# Side-chain swaps in a minibinder against a MarR family regulator

The target is a MarR family transcriptional regulator.

Target sequence: MANVMSPIVAERIWALPLSGSAVKFLQYLVSRSDFGGTLPVRQKDMAAEYGVTPQAISGLMAPLCDLNIVLRPRSEERNGNSYRLHPLAAKYESPEAMEAAFRASLARIQAGDLPNLKLPTYHQAPPAPTGRPKLQVA

Starting minibinder: SSEEAKMEVVKRVFMAALEQYDEVNRELGAGSEEAREAVDSIIDLTESMLSSMESSFSDPEKREAIEKMKRKLEELR

All structures and binding outcomes here are computed predictions, with no measurements behind them.

## The rim near target Gln110 and Thr121

The first design carries Q20S/E27N/D44N, and the predicted call is greatly reduced binding. In the starting binder, Gln20 rests on target Leu106, Glu27 grazes target Gln110, and Asp44 lies against target Thr121. The swaps shorten one side chain and remove two negative charges. The variant cannot be placed reliably on the target, so which change matters is unclear. The starting binder remains the running best.

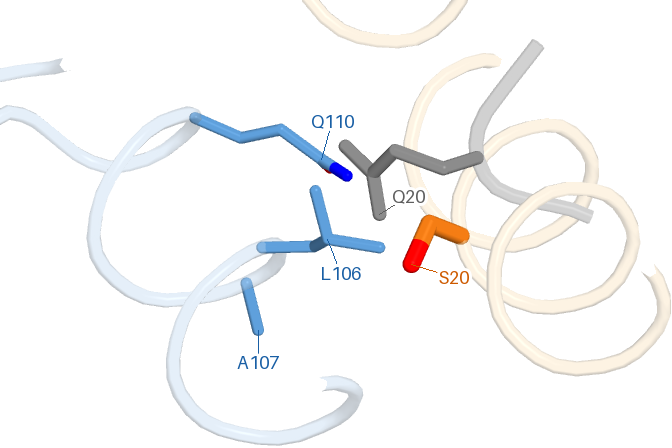
Q20S beside target Leu106, Ala107 and Gln110, with the old side chain gray, the new one orange and target residues blue. The close-ups each come from a single predicted structure, whose polar contacts are dashed; some don't hold up in repeat predictions, and the text doesn't count them.

With A17L/L28Y/D44S, the modelled complex seems far more loosely bound. Binder Ala17 and Leu28 originally just brush target Leu106 and Gln110, respectively, and both grow bulkier, while serine shortens the side chain facing target Thr121. No dependable binding arrangement emerges. Crowding is one possible cause, and replacing binder Asp44, as in the previous design, is another. The swaps are dropped.

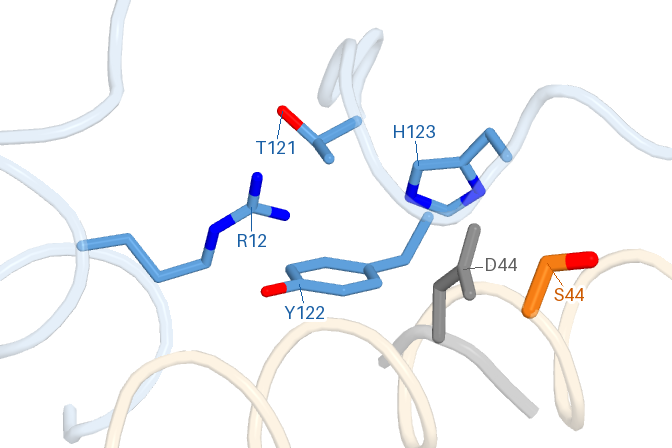
D44S with target Arg12, Thr121, Tyr122 and His123.

## The hydrophobic patch and its acidic edge

In comparison to the running best, the binder carrying L45Y/R77N shows a large loss of predicted affinity. Binder Leu45, on helix 2, nestles against target Ile8, Leu88 and Leu106, whereas the binder's terminal Arg77 hardly reaches target His123. The variant's placement is uncertain, but a rigid ring with a polar hydroxyl plausibly suits this nonpolar site poorly. Neither swap is kept.

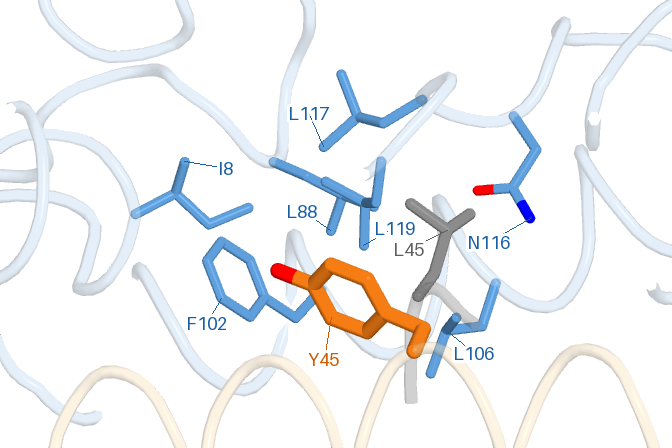
L45Y among target Ile8, Leu88, Phe102, Leu106, Asn116, Leu117 and Leu119.

Following V9A/L28M, the binder is predicted to bind much more weakly. On helix 1, binder Val9 lies against target Pro95, Glu96 and Glu99, but alanine reaches only Pro95. The salt bridge from binder Arg12 to target Glu99 also disappears. Binder Met28 skims target Gln110 just as leucine does, so the contacts point toward position 9 without isolating it. The running best stands.

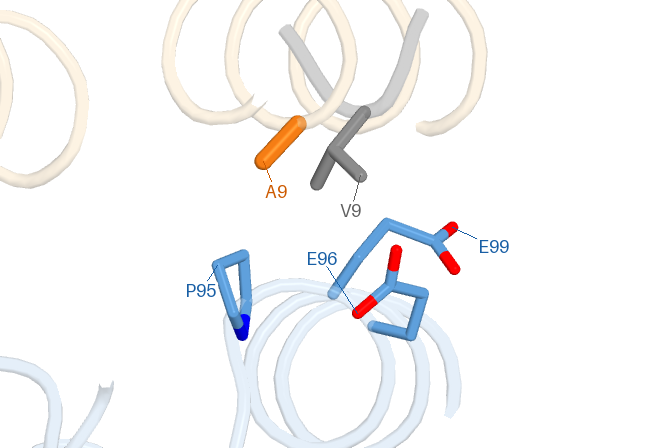
V9A facing target Pro95, Glu96 and Glu99.

The next change is V13L/R77V, and the binder's computed hold on the target is far looser. Binder Val13 sits against target Glu99 and Phe102, where the longer leucine may hold helix 1 away from the surface. Valine at 77 removes a charge near target His123. With no trustworthy model of the complex, crowding remains a guess, and the design is set aside.

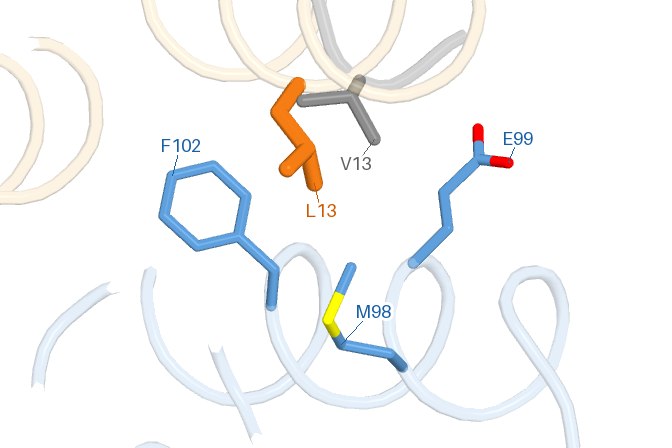
V13L beside target Met98, Glu99 and Phe102.

The V9L/E27V/L28M variant's predicted affinity sinks below the running best. Like alanine, binder Leu9 keeps target Pro95 but loses Glu96 and Glu99, which suggests that extra bulk cannot substitute for valine's shape. Binder Val27 has no lasting contact, and Met28 only brushes target Gln110. On helix 2, Ile42 picks up target Leu106 and Leu45 picks up target Phe102, while Ser48 loses its hydrogen bond to target Arg12. Despite the new packing, nothing carries forward.

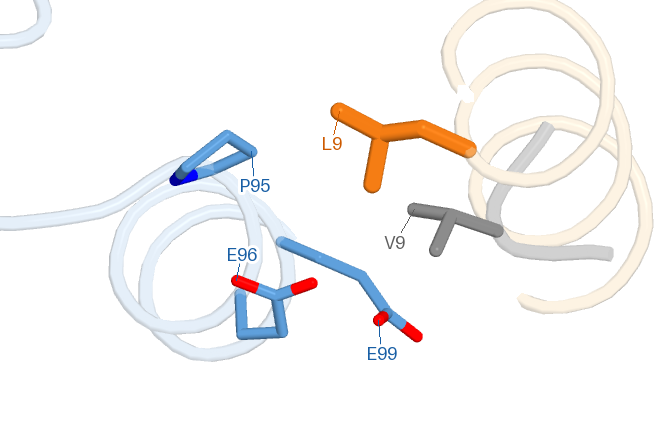
V9L facing target Pro95, Glu96 and Glu99.

## Along the binding faces of both helices

For S41L/S52W, the prediction is sharply reduced binding. Binder Ser41 hydrogen-bonds to target Asn116, and leucine trades that bond for packing against target Ile109 and Asn116. Binder Ser52 touches target Pro7, whereas tryptophan spreads over target Val4, Pro7 and Met98 and makes a backbone hydrogen bond with target Glu11. These broader contacts do not explain the loss, a reminder that touching more residues need not mean a better fit. Both serines stay.

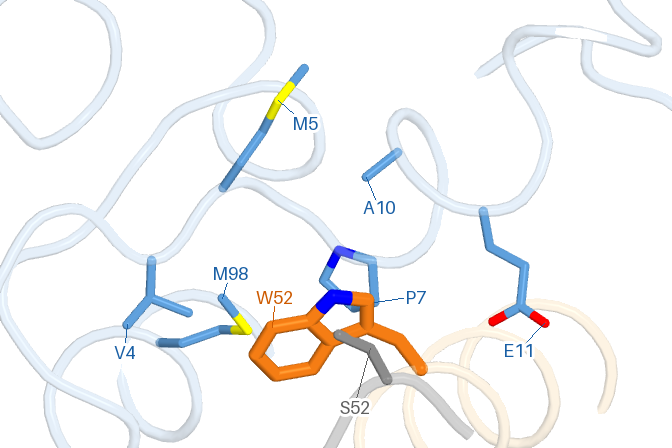
S52W among target Val4, Met5, Pro7, Ala10, Glu11 and Met98.

With R12Y/E27Q/S52A, the predicted complex seems much more loosely bound. Binder Arg12 both leans on target Glu99 and forms a salt bridge with it, a pairing that neutral tyrosine cannot supply. The other swaps alter lighter contacts, with target Gln110 and Pro7. The missing positive charge is a reasonable suspect, although the variant has no reliable placement to check. The running best is unchanged.

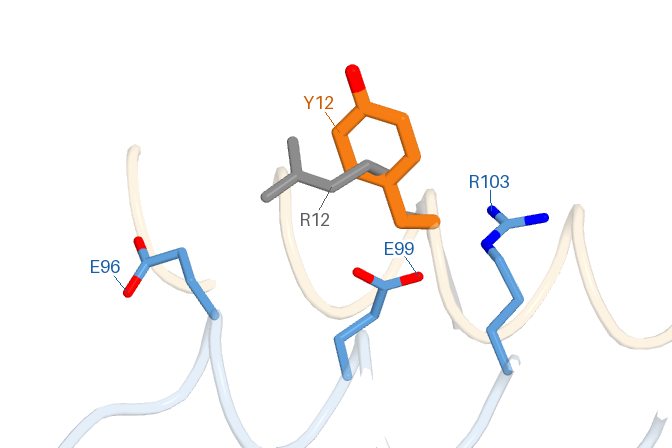
R12Y overlaid on the earlier design's pose, with target Glu96, Glu99 and Arg103.

Compared with the running best, the binder carrying A16T/M49L shows a steep loss of computed affinity. Binder Ala16 lies against target Arg103, and binder Met49 reaches among target Ile8, Met98 and Phe102. Both swaps introduce branching, which may fit poorly where a lone methyl group or a flexible chain sits. The new contacts cannot be determined with confidence, and both swaps are discarded.

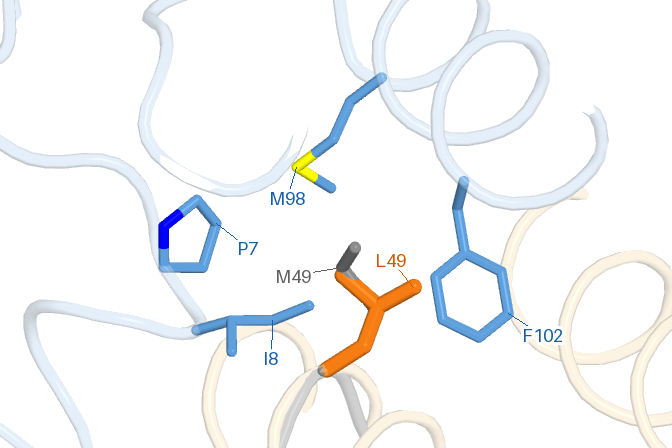
M49L overlaid on the earlier design's pose, with target Pro7, Ile8, Met98 and Phe102.

## The middle of helix 2

The change E27M/L45V leaves the binder's predicted hold far looser. Binder Val45 keeps target Leu88 but gives up leucine's packing against Ile8 and Leu106, and binder Ser48 also slips off target Ile8. Binder Met27, like the glutamate before it, only grazes target Gln110. Valine branches next to the backbone and is less favorable in helices, so its shape may matter more than its shorter reach. The design is not retained.

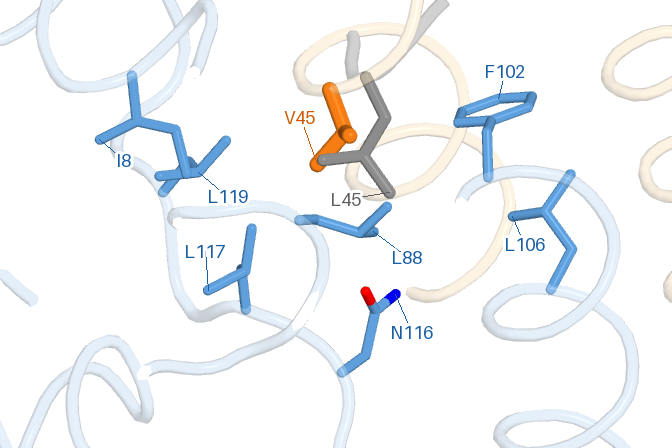
L45V among target Ile8, Leu88, Phe102, Leu106, Asn116, Leu117 and Leu119.

The S48I/S55A/S56G variant's affinity is expected to rise above the running best. Binder Ser48 touches target Ile8 and hydrogen-bonds to target Arg12. Isoleucine gives up that bond and lies against target Ile8, Glu11 and Arg12, probably using the nonpolar stems of the charged side chains. Binder positions 55 and 56 make no persistent contact before or after, and binder Val9 loses its packing with target Glu99. Binder Ile48 is the likeliest contributor, though it is never tested alone. All three swaps enter the new running best.

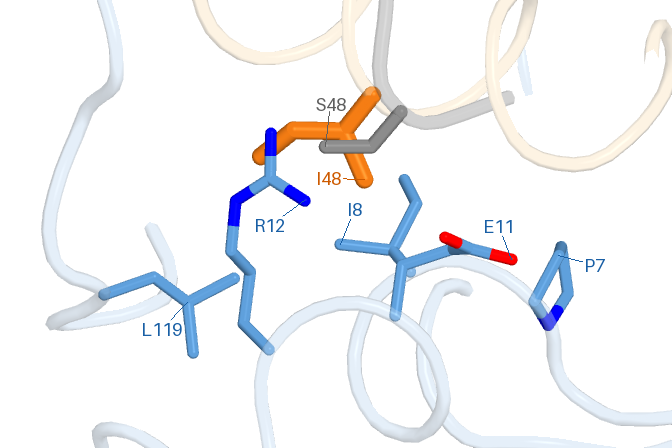
S48I with target Pro7, Ile8, Glu11, Arg12 and Leu119.

Next comes E19P/L45F, with a predicted call of greatly reduced binding. Proline removes the salt bridge from binder Glu19 to target Arg103 and, lacking a backbone amide hydrogen, tends to disrupt a helix. Phenylalanine puts a ring where binder Leu45 now meets target Leu88 and Leu106. Either swap could explain why no convincing complex forms in the model, and neither is kept.

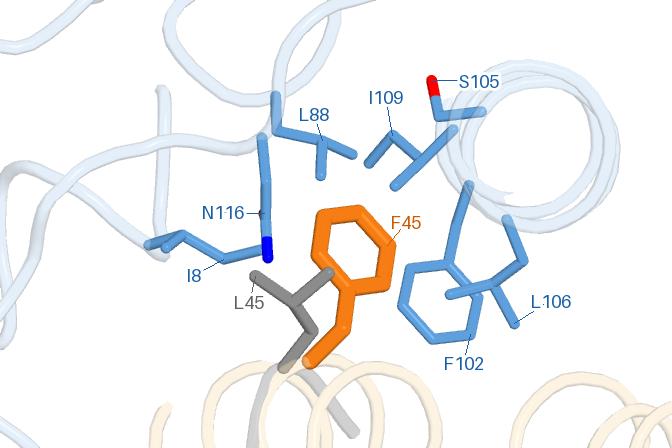
L45F overlaid on the earlier design's pose, with target Ile8, Leu88, Phe102, Ser105, Leu106, Ile109 and Asn116.

With L45A/E47N, the modelled complex seems more tightly bound. Binder Ala45 exchanges leucine's packing for glancing contact with target Leu88, Phe102, Leu106, Ile109 and Asn116. Binder Glu47 scarcely reaches target Tyr122, whereas asparagine settles against target Thr121. Elsewhere, binder Ser52 gains a hydrogen bond to target Arg12, binder Asp44 leaves target Thr121, and binder Arg77 loses its packing and hydrogen bond with target His123.

Small, helix-friendly alanine may let helix 2 seat itself in a way that valine and the aromatic rings do not, but the asparagine could equally be responsible. Both swaps join the running best.

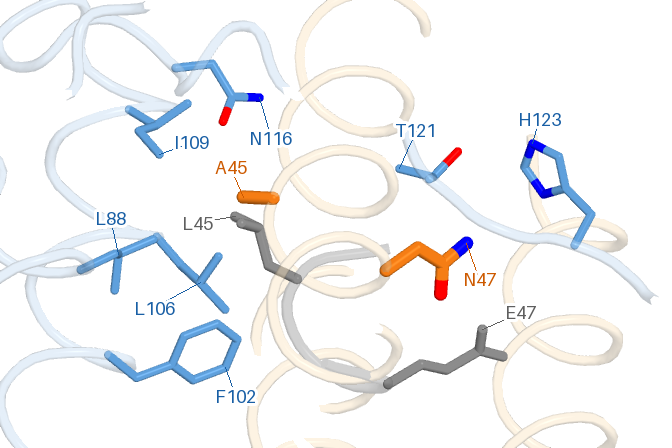
L45A/E47N with target Leu88, Phe102, Leu106, Ile109, Asn116, Thr121 and His123.

## Around the hydrophobic patch and out to the flanks

Following V24S/R77F, the binder is predicted to bind more weakly. Binder Val24 rests against target Gln110, and serine replaces that packing with a hydrogen bond. Position 77 has no stable contact with either side chain. A hydrogen bond at the rim competes with water, so it may not repay the lost packing. The running best stays as it is.

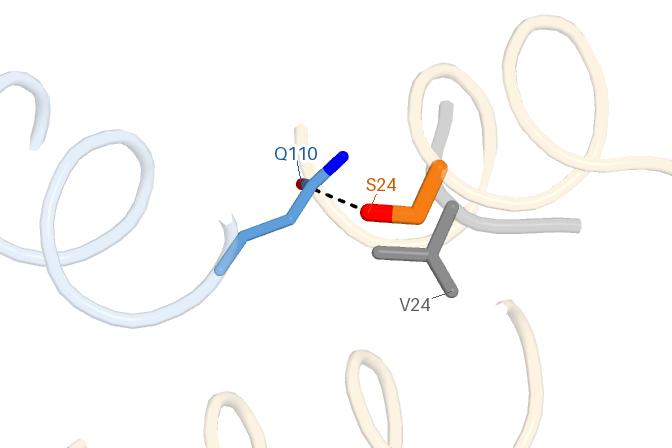
V24S beside target Gln110.

After the change S41K/S52A, the computed hold is about the same, neither tighter nor looser. Binder Lys41 lies along target Ile109 and Gln110 in place of serine's backbone hydrogen bond with target Asn116. Binder Ala52 keeps target Pro7 and Ile8 but lets go of target Arg12. Meanwhile, target Gln110 gains packing from binder Ile42 and loses a hydrogen bond from binder Gln20. Gains and losses may roughly cancel, and the swaps are not adopted.

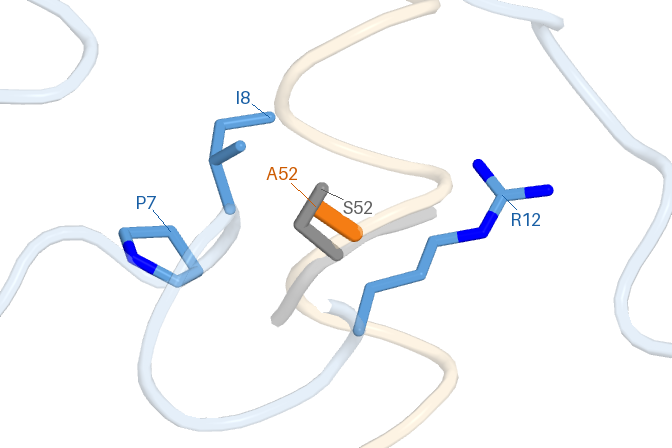
S52A with target Pro7, Ile8 and Arg12.

The K6Q/T46A variant's predicted affinity falls far below the running best. Binder Lys6 forms a salt bridge with target Glu11, while glutamine finds no steady partner. Binder Thr46 presses against target Phe102, which alanine hardly reaches. Binder Asn47 also leaves target Thr121, and binder Ser52 loses its hydrogen bond to target Arg12. Weakening an anchor on each helix may unsettle the wider interface, and both swaps are dropped.

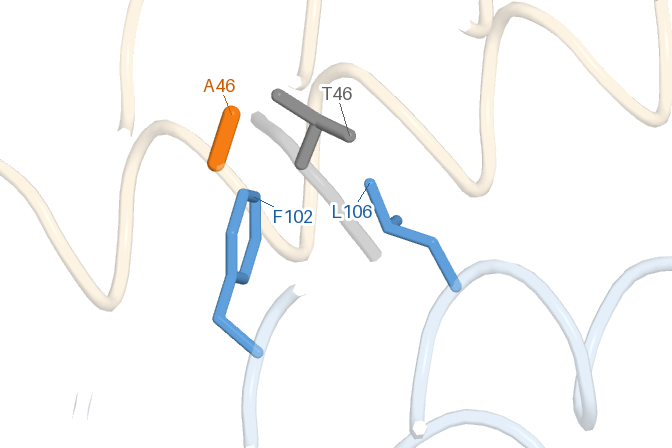
T46A beside target Phe102 and Leu106.

In comparison to the running best, the binder carrying R63I/E67K shows essentially no change in predicted affinity. Both positions lie on binder helix 3. Position 63 has no regular target contact in either form, and Lys67 loses only glutamate's faint touch on target His123. These sites seem too peripheral to matter much, and the swaps are left out.

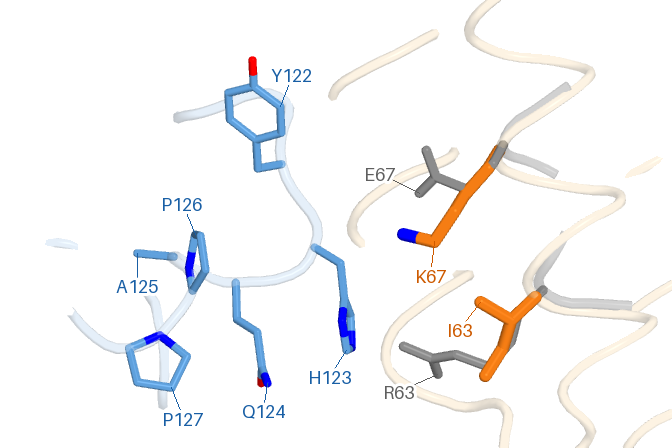
R63I/E67K with target Tyr122, His123, Gln124, Ala125, Pro126 and Pro127.

## The interface as a whole

The best design overall carries L45A/E47N/S48I/S55A/S56G. It is predicted to bind better than the starting binder, and its interface is modelled with confidence.

Final sequence: SSEEAKMEVVKRVFMAALEQYDEVNRELGAGSEEAREAVDSIIDATNIMLSSMEAGFSDPEKREAIEKMKRKLEELR

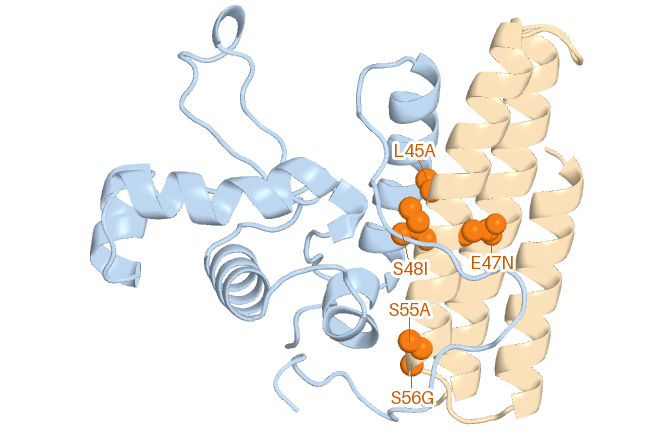
The final complex, with the target pale blue, the binder pale orange and side chains that differ from the start as orange spheres.

The predictions favor a binder that covers the target's hydrophobic surface with small or aliphatic side chains. Binder Val13, Ala16, Thr46 and Met49 gather around target Phe102, with the flexible methionine also reaching target Pro7, Ile8 and Leu88. Binder Ile42 covers target Leu106, and in the final complex binder Ile48 lies against target Leu117, Leu119 and Thr121. Alanine at binder position 45 is favored together with a neutral, polar asparagine at 47.

Around this center, the models favor matched charges and polar partners. Binder Lys6, Arg12 and Glu19 pair with target Glu11, Glu99 and Arg103, respectively. Binder Gln20, Ser41, Ser51 and Ser52 form hydrogen bonds with target Gln110, Asn116, the Tyr122 backbone and Arg12, though some of these can be traded for packing at little predicted cost.

The predictions disfavor designs with aromatic rings at binder positions 12, 45 or 52, valine at 45, proline within helix 1, or a neutral residue in place of a salt-bridging one. They also disfavor those that reshape binder Val9, Val13, Ala16 or Met49, replace Asp44, or trim Val24 or Thr46. Because every swap comes with others, each of these preferences is an inference from combined changes.